The target is an anti-sigma factor antagonist from Nocardia.

Target sequence: MYTSVMYGGGEEMSVLVDDNGLSVEVDRTGGALVISAHGDVDAMTADQLQSVLDRMSEAFEDADQAAPVIDLSGVGFLGSAGLSVLHAAATTVTPRRLRVVASGAAKRVIQVTGLDRMVSVYDDLASAGVGVR

Starting antibody Fv, numbered sequentially along each chain: VH: EVQLVQSGAEVKKPGSSVKVSCKASGYIPTFSFMHWVRQAPGQSLEWIGYISIGSGQSDYNQKFKNRATLTVDNPTNTAYMELSSLRSEDTAFYYCVNHILYSDYWGQGTLVTVSS VL: DIQLTQSPSTLSASVGDRVTITCRASESASDDDDGGHTWFQQKPGKAPKLLMYAADTLQSGVPSRFSGSGSGTEFTLTISSLQPDDFATYYCQQRTSSTDSFGQGTKVEVK

All structures and binding effects described here are computed predictions, and none has been tested by experiment.

## Mutant 1: heavy 102

What happens when heavy Y102M is made in CDR-H3 of the starting design?

Prediction: The mutant is expected to bind worse, so the starting design remains the incumbent, the best so far. The tyrosine rests against V109 and V112 on a target helix, whereas methionine reaches only V112. A broad ring probably covers this pair of valines better than a slender, flexible chain.

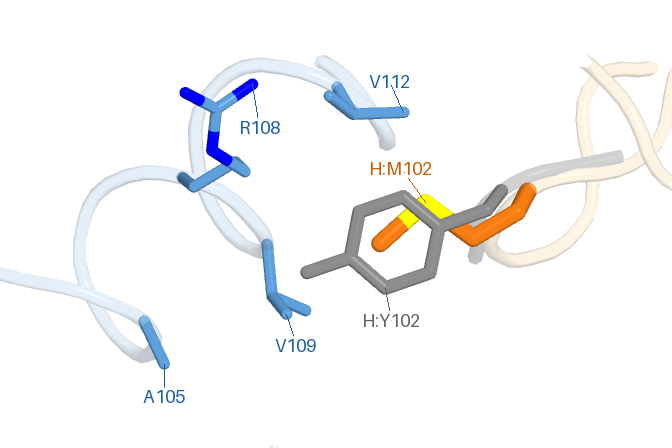
Heavy Y102M beside target A105, R108, V109 and V112, with the old side chain gray, the new one orange and the target's residues blue. Throughout, dashed lines are the polar contacts of just the one model drawn; only those that persist from model to model count as bonds in the text.

## Mutant 2: light 37

How does light H37K, in CDR-L1, affect the complex?

Prediction: It should stabilize the complex, and this mutant becomes the incumbent. Neither histidine nor lysine makes a lasting contact with the target, so the contacts do not explain the gain. An indirect effect on the aspartate-rich CDR-L1 loop is possible.

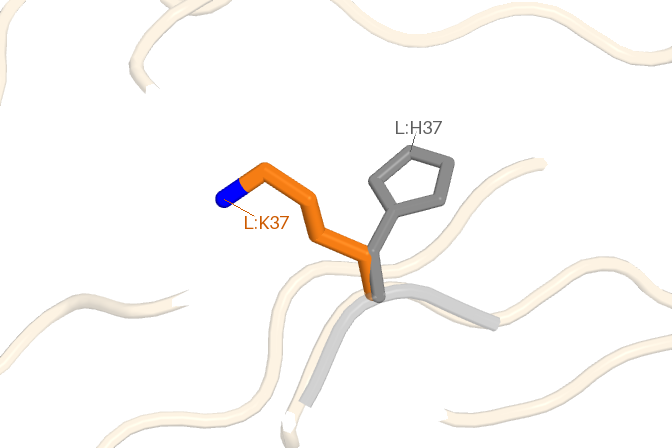
Light H37K, with no target residue near enough to be drawn.

## Mutant 3: light 53

What does the framework edit light Y53H do?

Prediction: Modelled binding is about the same, and the edit is not kept. Tyrosine and histidine both just graze target V112. With so little contact at this stage, exchanging one ring for a smaller, more polar one seems to matter little.

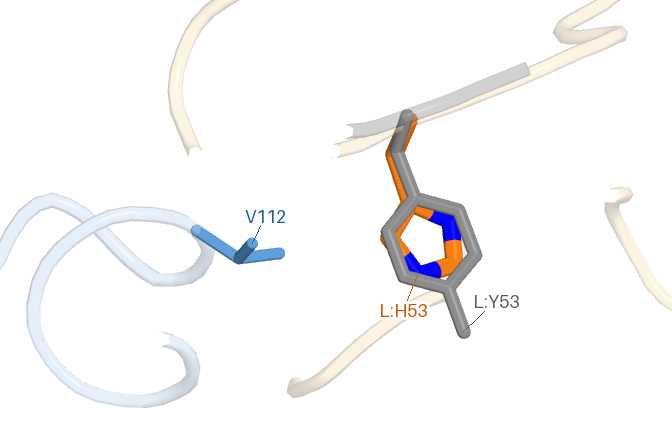
Light Y53H next to target V112.

## Mutant 4: light 36

What follows from light G36L in CDR-L1?

Prediction: This mutant is predicted to bind better and takes over as the incumbent, with light K37 still in place. Glycine has no stable contact with the target, while leucine lies against the helical target residue Q111. Glutamine has a polar tip, but its carbon stem offers a surface that a nonpolar side chain can cover.

Other contacts shift too. Light D34 forms a salt bridge with target R108, and light Y53 settles onto target V112. Heavy Q57 gains a hydrogen bond to the backbone of target R117, while light T96 loses its backbone hydrogen bond to that arginine. The benefit may come from both the added packing and this wider adjustment.

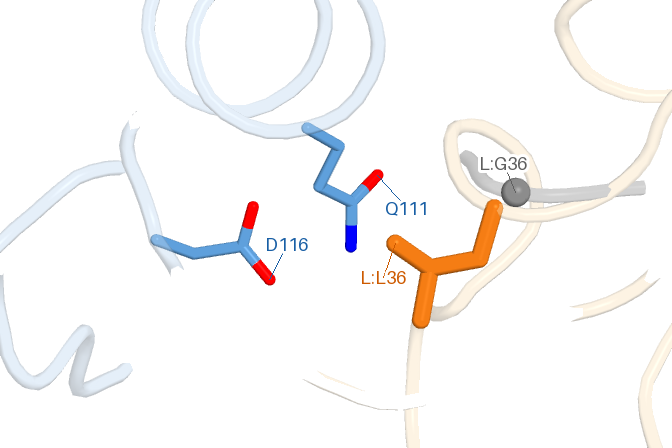
Light G36L with target Q111 and D116.

## Mutant 5: heavy 33

How does the design respond to heavy F33G in CDR-H1?

Prediction: Binding is computed to be far worse, and the incumbent stands. The phenylalanine nestles against target G114, L115, R117 and M118, where a short turn leads into a helix. Glycine holds on to none of them, probably leaving a gap over a largely nonpolar patch.

The losses extend to the other chain: light D32 gives up its packing and salt bridge with target K107, and light R95 no longer leans on target R117. This suggests that the ring helps seat the whole antibody.

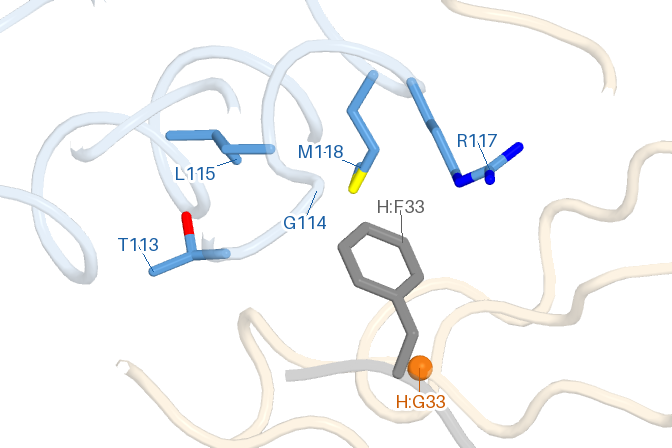
Heavy F33G with target T113, G114, L115, R117 and M118.

## Mutant 6: heavy 101

What is the effect of heavy L101G in CDR-H3?

Prediction: The edit is expected to stabilize the complex, and it joins light K37 and L36 in a new incumbent. Leucine only brushes target S80, L83, V109, V112 and T113, and glycine stays in faint contact with V112 and T113. Elsewhere, light A54 loses touch with target R108.

No new contact accounts for the improvement. The leucine may crowd the site without fitting it, or glycine may let the loop take a more comfortable shape. Being near nonpolar target residues does not by itself make a nonpolar side chain useful.

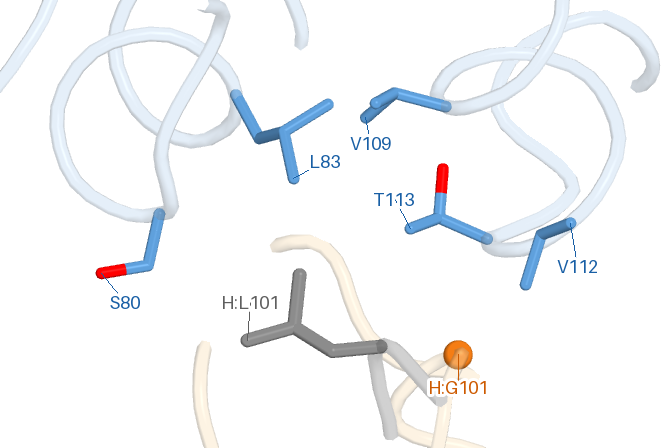
Heavy L101G among target S80, L83, V109, V112 and T113.

## Mutant 7: heavy 28

How does heavy I28T, in CDR-H1, compare with the incumbent?

Prediction: Computed binding hardly changes, so isoleucine stays. Neither side chain engages the target consistently. Heavy F31 trades target S80 for L115, heavy S52 loses its hydrogen bond to target H87, and heavy Q57 slips off target M118. These shifts appear to carry little net cost.

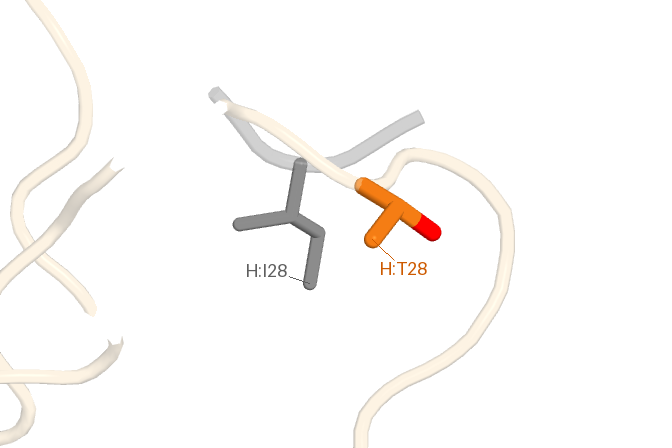
Heavy I28T, with no target residue close enough to show.

## Mutant 8: light 36

What comes of light L36N in CDR-L1?

Prediction: It is predicted to destabilize the complex severely, and the incumbent keeps its leucine. Asparagine contacts target V112 in place of Q111. Neighboring light G35 loses its backbone hydrogen bond to target Q111, and heavy H99 loses its bond to the backbone of target V112. Light D33 ends up near target D116, bringing negative charges together.

Heavy F33 also moves from target R117 to L115, and light T57 gains a hydrogen bond to target R108, but these do not make up the loss. Taken with the earlier glycine, the result suggests that this position benefits from nonpolar bulk against Q111, which a polar amide cannot supply.

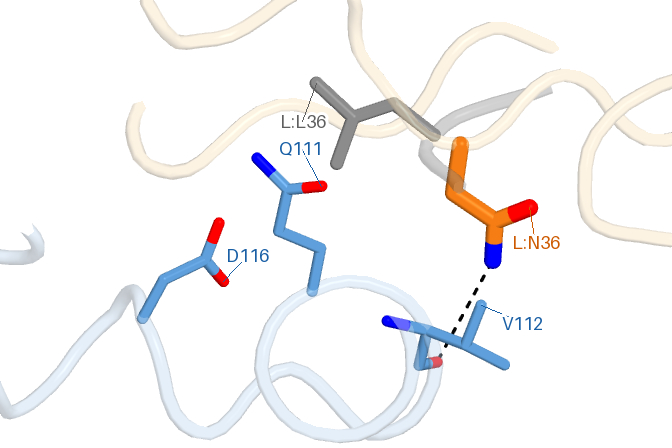
Light L36N with target Q111, V112 and D116.

## Mutant 9: heavy 30

How does heavy T30N in CDR-H1 fare?

Prediction: The mutant is expected to bind worse and is set aside. Both residues hydrogen-bond to the helical target residue H87 through their own backbone, so the contacts leave the decline unexplained. Threonine's branched side chain may be better at holding the loop in shape.

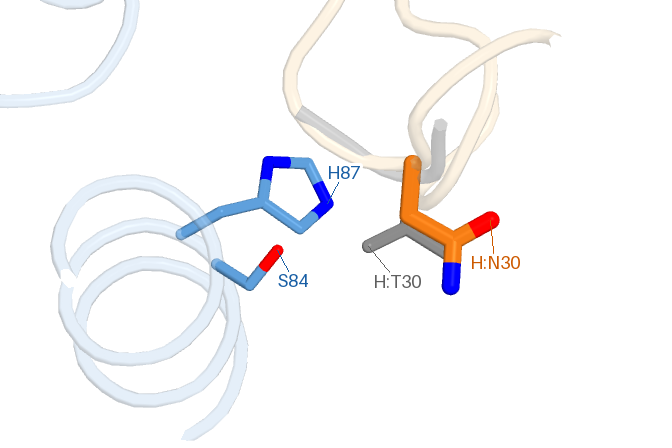
Heavy T30N near target S84 and H87.

## Mutant 10: light 97

What does light S97E do in CDR-L3?

Prediction: The modelled complex is about as stable as before, and the incumbent is unchanged. Serine skims target D116 and R117, while glutamate lies against D116 and forms no salt bridge with R117. Any gain from closer packing may be offset by putting one acidic group beside another.

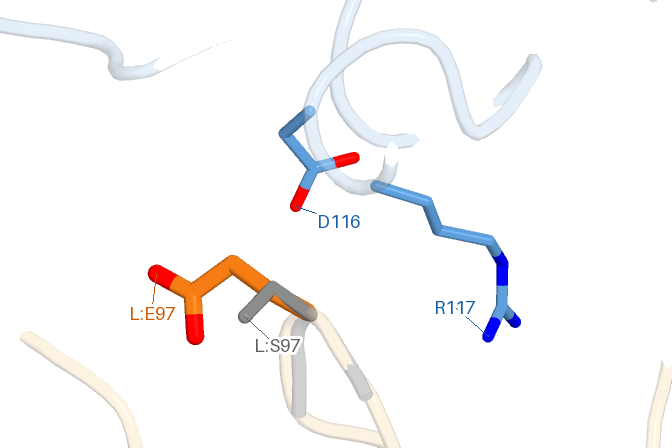
Light S97E with target D116 and R117.

## Mutant 11: heavy 101

What results from heavy G101D in CDR-H3?

Prediction: A less stable complex is expected, so glycine is retained. Its slight contact with target V112 and T113 disappears, and aspartate finds no steady partner. Heavy H99 also loses its hydrogen bond to the backbone of target V112.

Glycine has now outperformed both a nonpolar and a charged residue here, which points to limited room or a need for backbone flexibility. A charge is also likely to be a poor match for this mostly nonpolar part of the target.

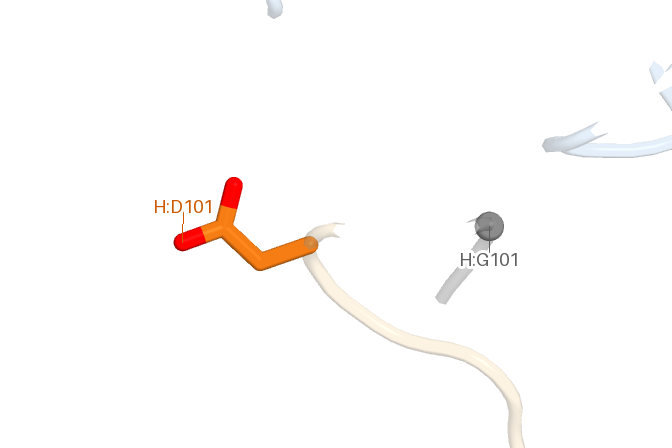
Heavy G101D, with the old binder laid onto the new pose and no target residue near enough to be drawn.

## Mutant 12: heavy 99

How does heavy H99Q in CDR-H3 affect binding?

Prediction: Little difference is expected, and histidine remains. Glutamine preserves the hydrogen bond to the backbone of target V112 but lacks histidine's packing against target T113, which heavy Y102 now touches. Heavy F33 picks up target H87, and heavy S52 exchanges its hydrogen bond to H87 for contact with target M118. Both histidine and glutamine can donate a hydrogen bond at a similar reach, which may explain why either serves.

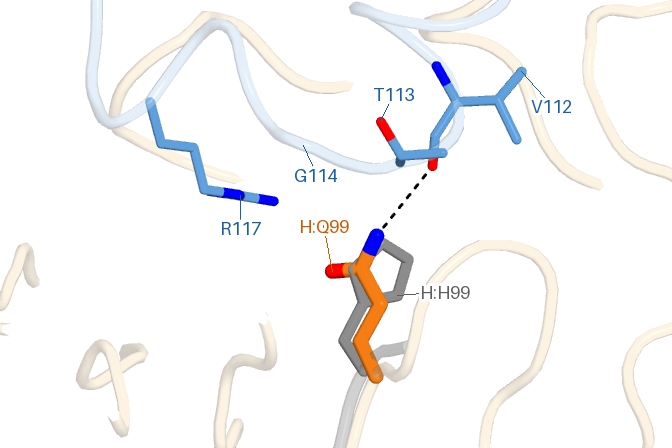
Heavy H99Q with target V112, T113, G114 and R117.

## Mutant 13: heavy 55

What happens with heavy S55L in CDR-H2?

Prediction: It is predicted to bind worse than the incumbent and is dropped. Leucine keeps serine's contact with target T91 and also reaches target M118, while heavy Y102 gains target T113. However, heavy F31 lifts away from target S80 and L83, and heavy S52 loses its hydrogen bond to target H87. The larger side chain may nudge the heavy chain off this helix, costing more than it adds.

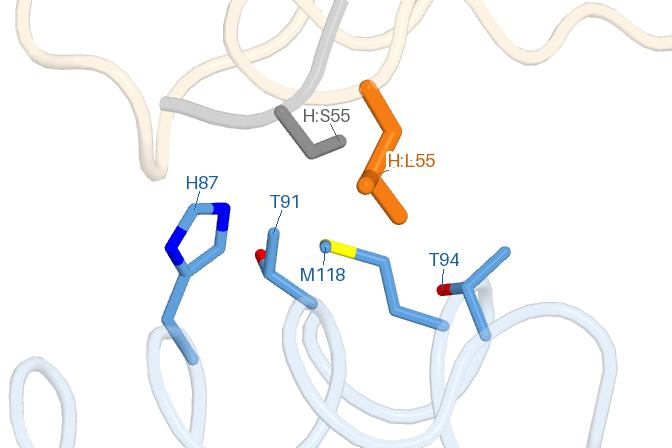
Heavy S55L with target H87, T91, T94 and M118.

## Mutant 14: heavy 52

What is the outcome of heavy S52R in CDR-H2?

Prediction: Far worse binding is predicted, and the incumbent holds. Serine hydrogen-bonds to target H87. The arginine mutant cannot be placed reliably on the target, so its contacts are unknown. Losing the bond is unlikely to be the whole reason, since heavy I28T and heavy H99Q lose it with little effect. More plausibly, a long, charged side chain does not fit where serine does.

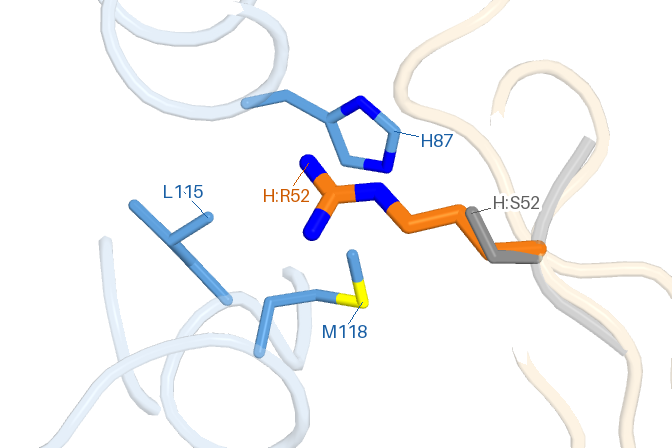
Heavy S52R, laid onto the earlier design's pose, with target H87, L115 and M118.

## The final design

The best design overall is mutant 6, which carries light H37K + light G36L + heavy L101G. It is predicted to bind far better than the starting design, and its interface is modelled with confidence.

Final sequence: VH: EVQLVQSGAEVKKPGSSVKVSCKASGYIPTFSFMHWVRQAPGQSLEWIGYISIGSGQSDYNQKFKNRATLTVDNPTNTAYMELSSLRSEDTAFYYCVNHIGYSDYWGQGTLVTVSS VL: DIQLTQSPSTLSASVGDRVTITCRASESASDDDDGLKTWFQQKPGKAPKLLMYAADTLQSGVPSRFSGSGSGTEFTLTISSLQPDDFATYYCQQRTSSTDSFGQGTKVEVK

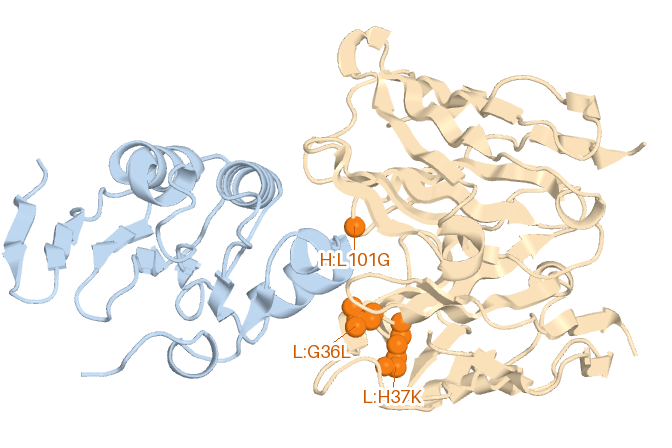
The whole final complex, with the target pale blue, the binder pale orange and the side chains that differ from the start as orange spheres.

## What this target wants

The predictions favor substantial side chains at a few sites along target residues 111 to 118: an aromatic ring at heavy 33 over G114, R117 and M118, tyrosine at heavy 102 against V112, and leucine at light 36 against Q111. A hydrogen-bond donor at heavy 99, either histidine or glutamine, suits the backbone of target V112.

Around target H87 and T91, they favor compact polar residues: threonine at heavy 30 and serine at heavy 52 and 55. Glycine is preferred at heavy 101, as is lysine at light 37, though the contacts explain neither gain.

The final model also places heavy F31 against target S80, L83 and H87, and heavy Y50 against target R117. Salt bridges pair light D32 with target K107, light R95 with target D116, and light D100 with target R117. None of these binder positions is edited, so their individual value is unknown.

The predictions argue most strongly against stripping the ring from heavy 33, putting asparagine at light 36 or putting arginine at heavy 52. They also disfavor added bulk at heavy 55, leucine or aspartate at heavy 101, methionine at heavy 102 and asparagine at heavy 30. Heavy 28, light 53 and light 97 each tolerate the one substitution tried.